Designing an antibody Fv against a bacterial ATP-cone domain-containing protein

Target sequence: MRKMEKKMVVKRDGTNEEFDRNKVFNSIVGATGTPEEAEKITSGIESWVNNSMEPIKTLDIRSRVAAALKGTNPTAAQLYETYEKPA

Starting design: VH: EVQLVESGGGLVQPGGSLRLSCAASGFTLSFHTMHWVRQAPGKGLEWVASILSVSDLTSYADSVKGRFTISADTSKNTAYLQMNSLRAEDTAVYYCARNEYYGYDDDYPGFGLDYWGQGTLVTVSS VL: DIQMTQSPSSLSASVGDRVTITCRASQSIYGEVAWYQQKPGKAPKLLIYSTSNLQSGVPSRFSGSRSGTDFTLTISSLQPEDFATYYCQQFNYYSRTWTFGQGTKVEIK

Nothing here was measured: every structure and outcome is a computed prediction. Binder residues carry H: (heavy chain) or L: (light chain), numbered sequentially along each chain; unprefixed residues are the target's.

In the starting design, CDR-H3 lies along the target helix bearing Lys23, Ser27 and Gly30. H:Tyr104 nestles among Lys23, Val24, Thr58, Ile61 and Tyr80, and the aspartates after it pair with Arg12 and Lys85. CDR-H1 and CDR-H2 meet Leu79, while CDR-L3 covers Phe25, Val29 and Pro35. Each trial makes replacements in the template, the best design so far, and is compared with it.

Trial 1. Problem: True or false: H:D107Y + H:Y108L + L:F91L strengthens predicted binding. Solution: False; predicted binding gets weaker. In the template, H:Asp107 forms a salt bridge with Lys85, H:Tyr108 rests on Lys23 and L:Phe91 on Val29. The variant cannot be placed reliably, so losing the charge pair and two rings is only a possible explanation.

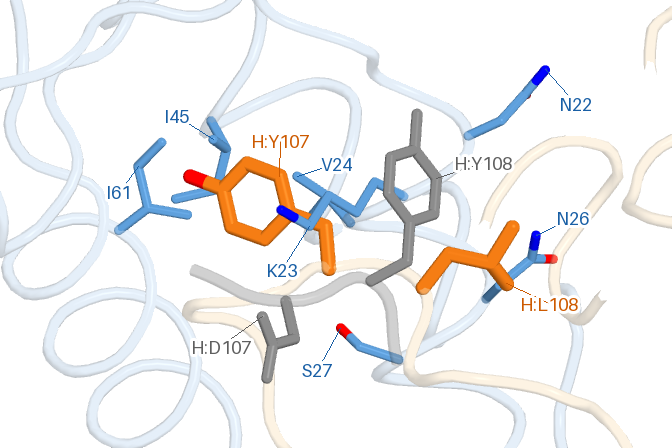
H:D107Y + H:Y108L, overlaid on the template's pose near Lys23 and Asn26, with old side chains gray, new ones orange and target residues blue. Only one of the repeated predictions is pictured each time, with dashes for its possible hydrogen bonds; the text counts only contacts that most of the models share.

Trial 2. Problem: Is the H:V54T + H:L57Y variant expected to bind worse? Solution: No, about equally, and the template stays. In CDR-H2, H:Thr54 only grazes Leu79, where valine lay against both Thr75 and Leu79. H:Tyr57 keeps leucine's contact with Thr32 but not Gly33. This edge seems to tolerate some polarity and bulk.

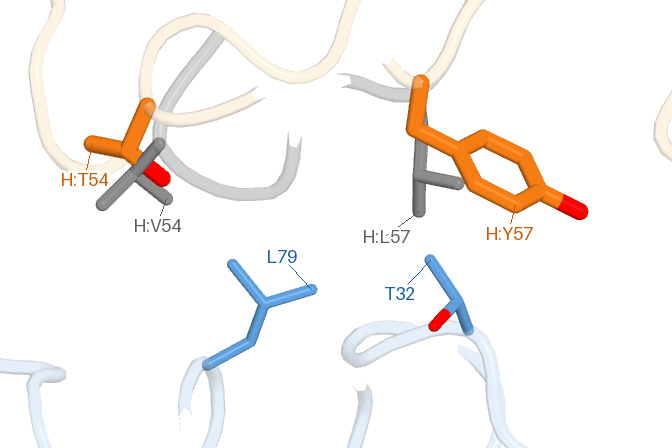
H:V54T + H:L57Y beside Thr32 and Leu79, with the template overlaid on the new pose.

Trial 3. Problem: If H:Y102D + L:E32L + L:Y93K were made, would modelled binding suffer? Solution: Yes, it would. L:Glu32 in CDR-L1 sits near the like-charged Asp20, so removing its charge looks reasonable. However, the tyrosines covering Gly30, Phe25 and Val29 become charged residues, which may suit that nonpolar surface poorly. No dependable pose emerges to confirm this.

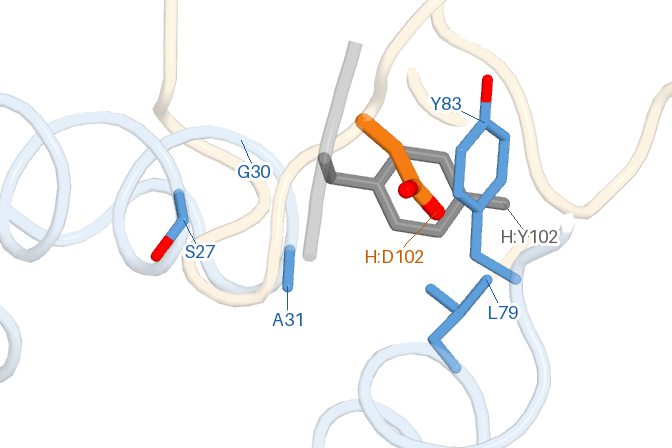
H:Y102D, overlaid on the template's pose near Gly30 and Tyr83.

Trial 4. Problem: Could you say whether H:Y101F + H:P109T + L:Y93F is likely to hurt the interaction? Solution: No, it should help greatly, and this becomes the template. H:Phe101 lies against Leu79 and Tyr83, whereas tyrosine met Gly30. L:Phe93 keeps Phe25 and Val29. H:Thr109 merely brushes Asn26, giving up proline's contacts with Lys23 and Ser27, while nearby H:Phe111 gains Asn26. Rings without hydroxyls plausibly suit these hydrophobic patches, though no replacement is tested alone.

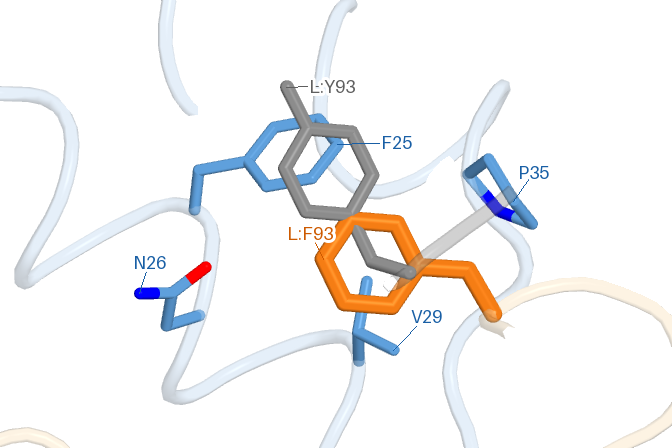
L:Y93F beside Phe25 and Val29.

Trial 5. Problem: True or false: H:S55A + H:L57G strengthens predicted binding. Solution: False; it is predicted to weaken. Like the serine before it, H:Ala55 makes only glancing contact around Thr75. H:Gly57 has no side chain to cover Thr32 as leucine did, and it may also loosen CDR-H2.

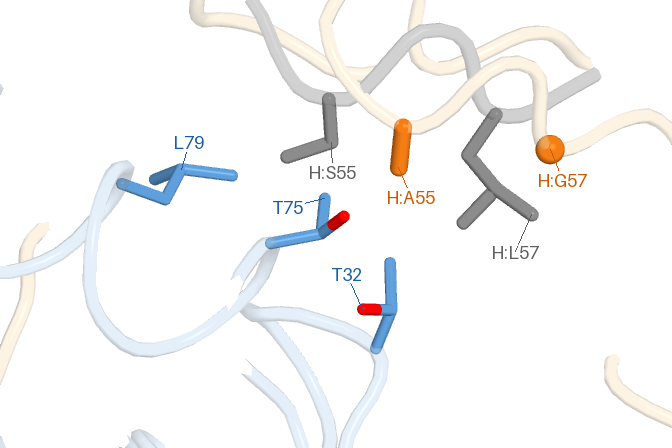
H:S55A + H:L57G near Thr32, Thr75 and Leu79.

Trial 6. Problem: Is the H:L52I + L:Y94M variant expected to bind worse? Solution: Yes, much worse, with no trustworthy pose. H:Leu52 in CDR-H2 only skims Gly30, but L:Tyr94 in CDR-L3 rests on Pro35 and hydrogen-bonds to Glu36. Methionine offers neither ring nor hydroxyl, which could explain the loss.

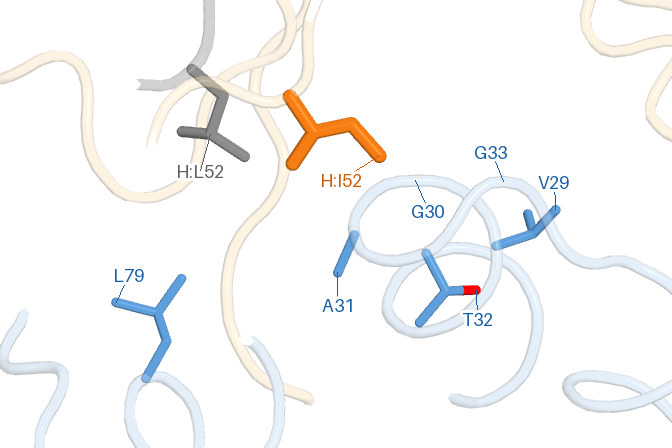
H:L52I near Gly30, Ala31 and Thr32.

Trial 7. Problem: If H:S55N + L:S50A + L:Y94K were made, would modelled binding suffer? Solution: Yes, badly. H:Ser55 and CDR-L2's L:Ser50 have only faint contacts, with Thr75 and Asn26 respectively, so suspicion falls on L:Tyr94. Lysine might in principle pair with Glu36, but it lacks a flat face for Pro35. The variant's placement is too uncertain to check.

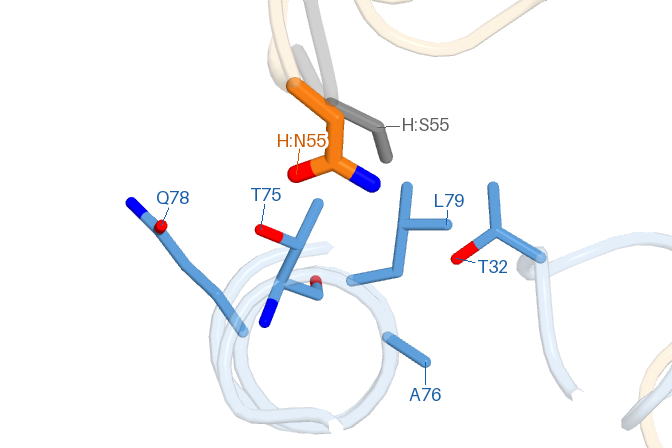
H:S55N, overlaid on the template's pose near Thr75 and Leu79.

Trial 8. Problem: Is H:Y102K + H:G103A likely to hurt the interaction? Solution: No, it should help, and both replacements enter the template. Within CDR-H3, H:Lys102 leans on Tyr83, whereas tyrosine lay on Gly30. H:Ala103 fits against Tyr80 and Tyr83, where glycine hardly reached Ser27 and Tyr80. Neighbouring H:Phe101 adds Gly30, Ala31 and Tyr80. The methyl may fill a small gap and steady the loop.

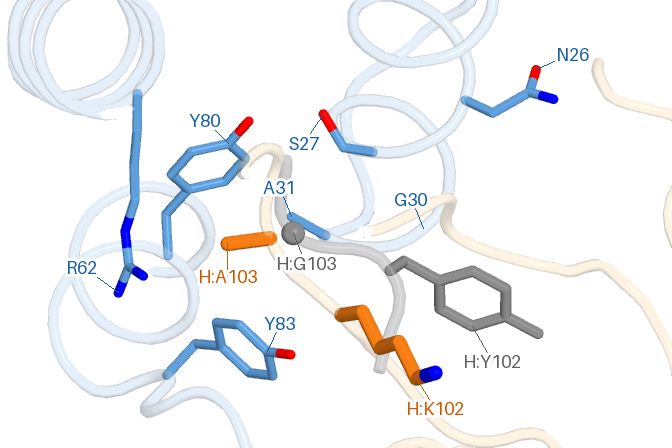
H:Y102K + H:G103A near Gly30, Tyr80 and Tyr83.

Trial 9. Problem: True or false: H:H32M + H:S55A + H:D106G strengthens predicted binding. Solution: True, predicted binding improves, and all three are carried forward. Position H:32 in CDR-H1 has no lasting target contact either way, and H:Ala55 remains peripheral. H:Gly106 keeps the backbone hydrogen bond to Lys23 but surrenders aspartate's contacts with Lys11, Arg12, Thr58 and Lys85. H:Asp105 takes over the Thr58 hydrogen bond while losing its Arg62 salt bridge. The contacts do not readily explain the gain; glycine may ease the loop's turn.

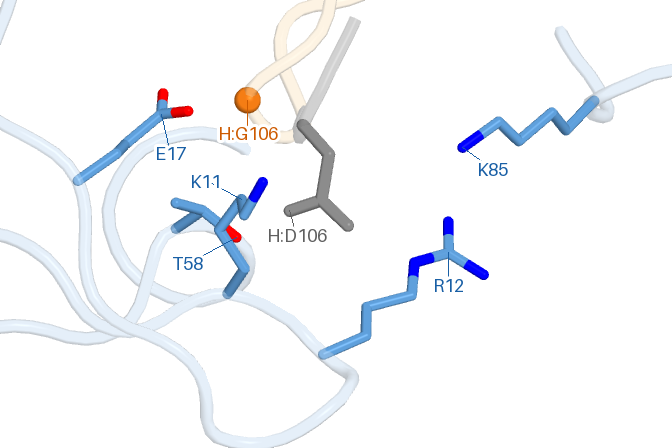
H:D106G near Lys11, Arg12, Thr58 and Lys85.

Trial 10. Problem: Is the H:F101L + L:F93L + L:R96Y variant expected to bind worse? Solution: Yes, far worse. H:Leu101 retains Gly30 and Ala31 but loses Leu79, Tyr80 and Tyr83. L:Leu93 still covers Phe25 and Val29. In CDR-L3, L:Tyr96 exchanges arginine's hydrogen bond to the Val29 backbone for one to Gly30 and adds packing. The shorter reach at H:101 is a plausible cause.

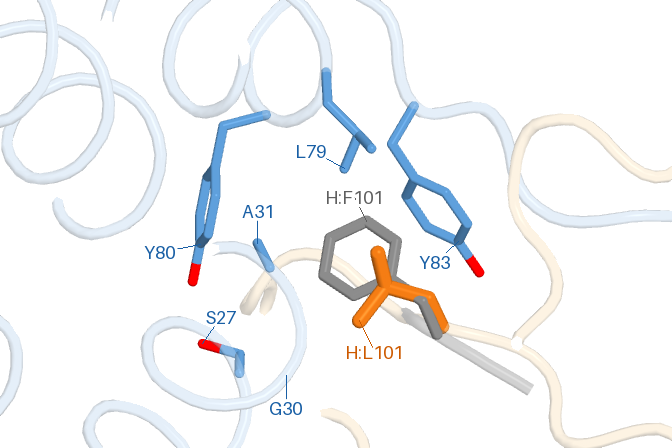
H:F101L near Gly30, Ala31, Leu79, Tyr80 and Tyr83.

Trial 11. Problem: If H:L52N + H:Y104R + L:E32R were made, would modelled binding suffer? Solution: Yes, severely, and no convincing pose is found. H:Leu52 touches the target only lightly, but L:Glu32 now hydrogen-bonds to Asn26, and H:Tyr104 occupies the pocket lined by Val24 and Ile61. Arginine probably suits that pocket poorly, especially with Lys23 and Arg62 nearby.

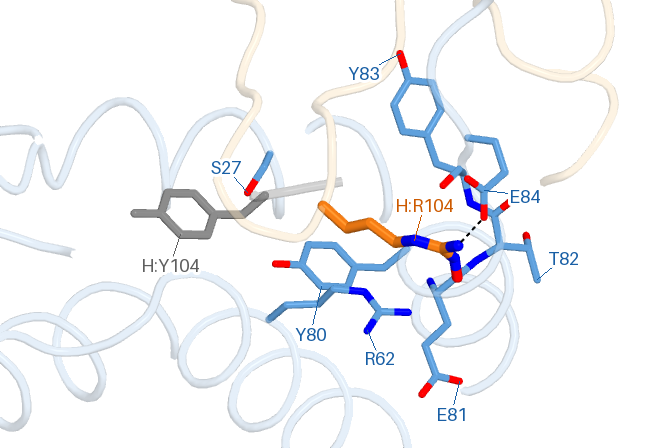
H:Y104R near Ser27, Arg62 and Tyr80.

Trial 12. Problem: Can you tell whether H:F101P + H:Y104D is likely to hurt the interaction? Solution: Yes, it likely hurts a great deal, and the pose shifts. H:Pro101 keeps only Tyr83. H:Asp104 leaves the pocket for a salt bridge with Lys85, and H:Phe31 loses Leu79 and Tyr83. An exposed charge pair apparently cannot make up for the packing of these rings.

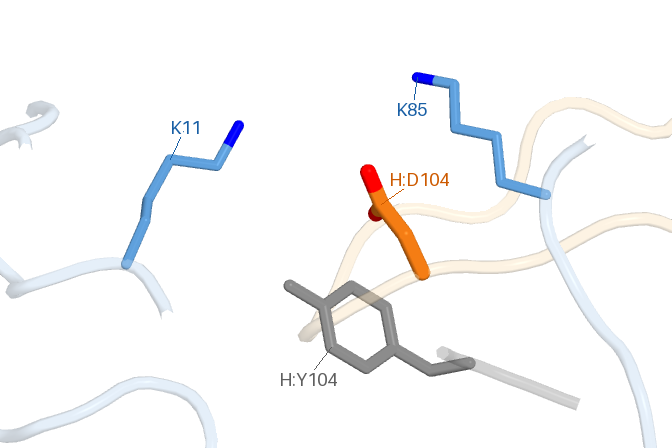
H:Y104D near Lys11 and Lys85, with the template overlaid on the new pose.

Trial 13. Problem: True or false: H:L52F + H:D105F + L:Y94F strengthens predicted binding. Solution: False; predicted binding declines. H:Phe52 settles on Thr32 and Leu79, which leucine only brushed, and H:Phe105 spreads across Arg12, Leu59, Arg62, Tyr83 and Lys85. Yet H:Asp105's salt bridge with Arg12 and hydrogen bond to Thr58 disappear, as does L:Tyr94's bond to Glu36. The extra packing seems not to repay those polar losses.

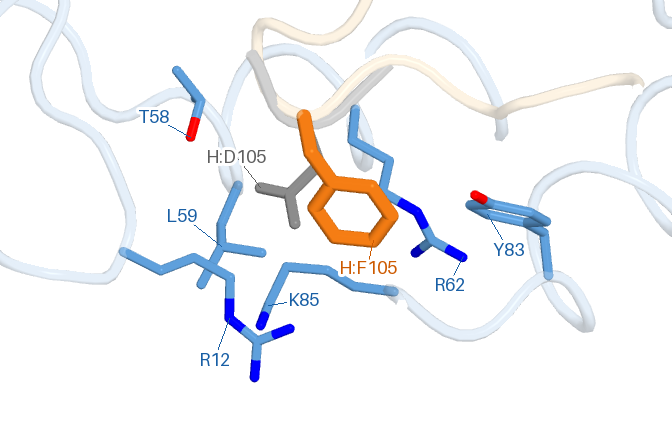
H:D105F near Arg12, Thr58, Arg62 and Lys85.

Trial 14. Problem: Is the H:A55G + H:A103F variant expected to bind worse? Solution: Yes, by a wide margin. H:Gly55 loses alanine's light contacts. H:Phe103 adds Leu79 to the Arg62, Tyr80 and Tyr83 that alanine already reaches, but H:Phe101 loses both tyrosines and H:Asp105 loses Thr58. The new ring may crowd its neighbours.

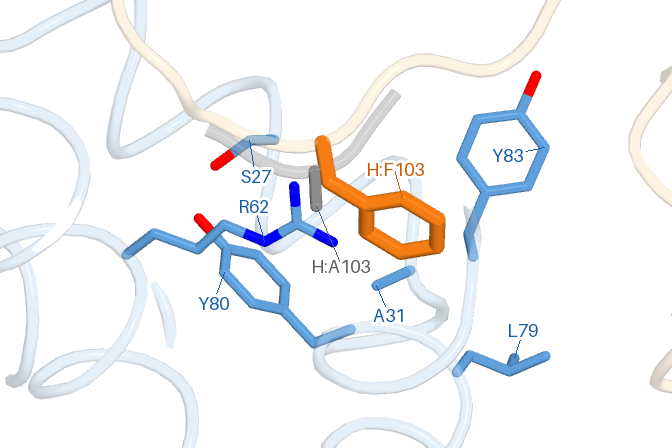
H:A103F near Arg62, Leu79, Tyr80 and Tyr83.

Trial 15. Problem: If H:A103F + H:G112Q were made, would modelled binding suffer? Solution: Yes, heavily. Neither glycine nor glutamine at H:112, near the base of CDR-H3, holds a target contact. H:Phe103 extends to Arg12 and Leu59, while H:Phe101 again loses Tyr80, and H:Tyr108 and H:Thr109 lose packing on Asn26 and Ser27 respectively. Either replacement could distort the loop.

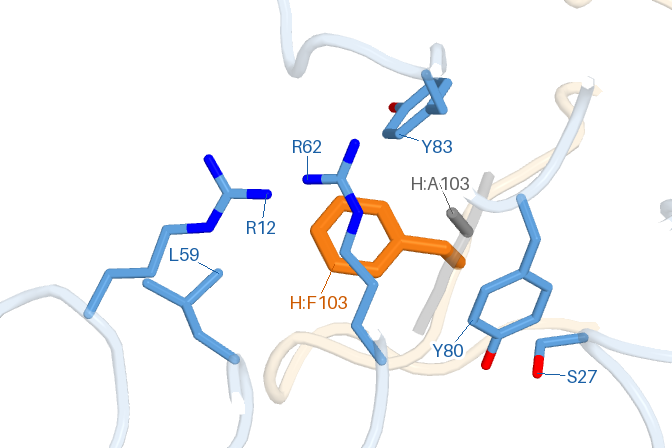
H:A103F near Arg12, Leu59, Arg62 and Tyr80.

Trial 16. Problem: Is H:A103F + H:G106D likely to hurt the interaction? Solution: Yes, it likely does serious harm. H:Phe103 reaches the same residues as alanine, and the restored H:Asp106 only grazes Arg12 and Lys85. Backbone hydrogen bonds from H:106 to Lys23 and from H:Tyr104 to Tyr80 vanish. H:A103F is never tested alone, but its poor showing with different partners suggests the site is too tight for a ring.

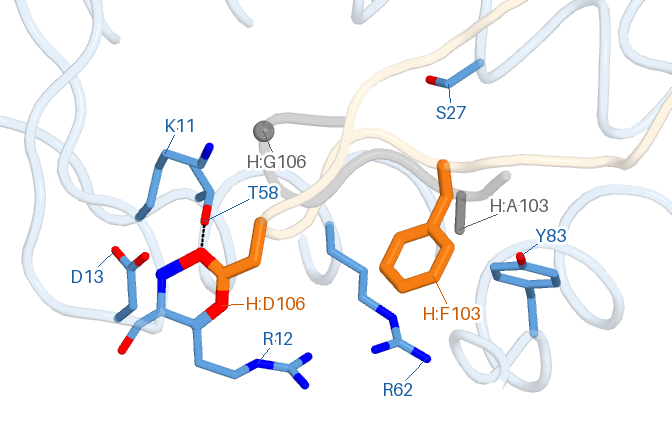
H:A103F + H:G106D near Arg12, Thr58, Arg62 and Tyr83.

Trial 17. Problem: True or false: H:Y104F + L:F91D strengthens predicted binding. Solution: False; predicted binding falls sharply, and the pose is unresolved. H:104 keeps its ring but loses its hydroxyl, while L:Phe91, which just reaches Val29, becomes charged. Aspartate might disturb packing between the binder's own loops, so this trial does not establish that the hydroxyl is needed.

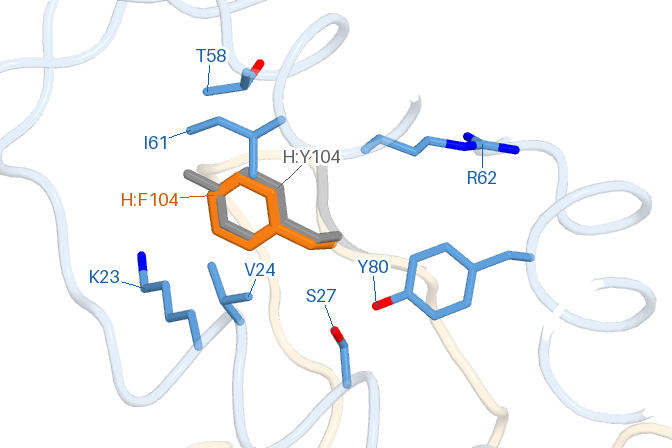
H:Y104F among Lys23, Val24, Thr58, Ile61 and Tyr80.

Trial 18. Problem: Is the H:F31L + H:E100M variant expected to bind worse? Solution: Yes, considerably worse. In CDR-H1, phenylalanine spans Leu79, Thr82 and Tyr83, whereas H:Leu31 keeps only Leu79. H:Met100 loses glutamate's slight contact with Tyr83 and Pro86. H:Val54 also slips off Leu79, and H:Phe101 off Tyr80 and Tyr83, suggesting that these side chains support one another.

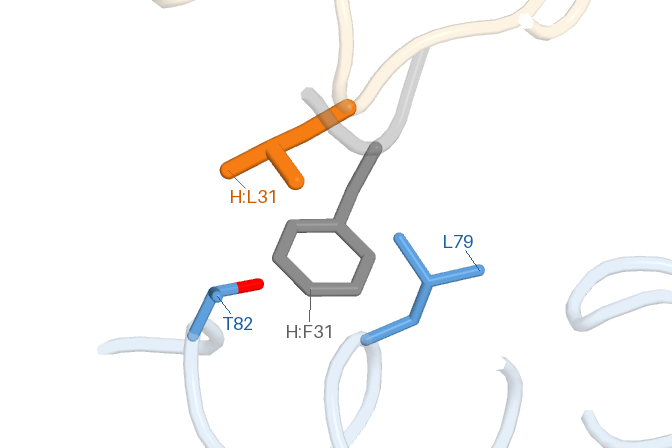
H:F31L near Leu79 and Thr82, with the template overlaid on the new pose.

The best design is the template from trial 9, carrying H:H32M + H:S55A + H:Y101F + H:Y102K + H:G103A + H:D106G + H:P109T + L:Y93F. It is predicted to bind far better than the starting design, with a confidently modelled interface.

Final design: VH: EVQLVESGGGLVQPGGSLRLSCAASGFTLSFMTMHWVRQAPGKGLEWVASILSVADLTSYADSVKGRFTISADTSKNTAYLQMNSLRAEDTAVYYCARNEFKAYDGDYTGFGLDYWGQGTLVTVSS VL: DIQMTQSPSSLSASVGDRVTITCRASQSIYGEVAWYQQKPGKAPKLLIYSTSNLQSGVPSRFSGSRSGTDFTLTISSLQPEDFATYYCQQFNFYSRTWTFGQGTKVEIK

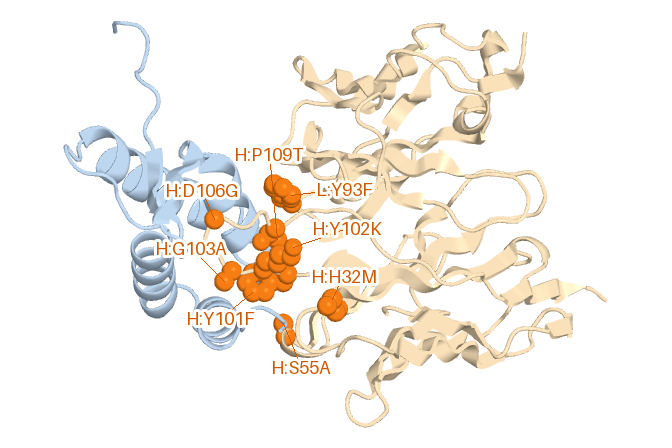
The final complex, with the target pale blue, the binder pale orange and side chains differing from the start as orange spheres.

For this target, the predictions favor aromatic side chains at three sites: H:Tyr104 in the pocket by Val24 and Ile61, H:Phe31 and H:Phe101 over Leu79 and Tyr83, and L:Phe93 on Phe25 and Val29. They favor small residues within CDR-H3, with alanine at H:103 and glycine at H:106. They also favor keeping the polar pairings of H:Asp105 with Arg12 and Thr58, H:Asp107 with Lys85, and L:Tyr94 with Glu36.

The changes to avoid appear to be charge at H:104, a bulky ring at H:103, smaller side chains at H:31 or H:101, and trading polar bonds for extra packing. Because every trial combines replacements, these preferences for individual positions remain inferences.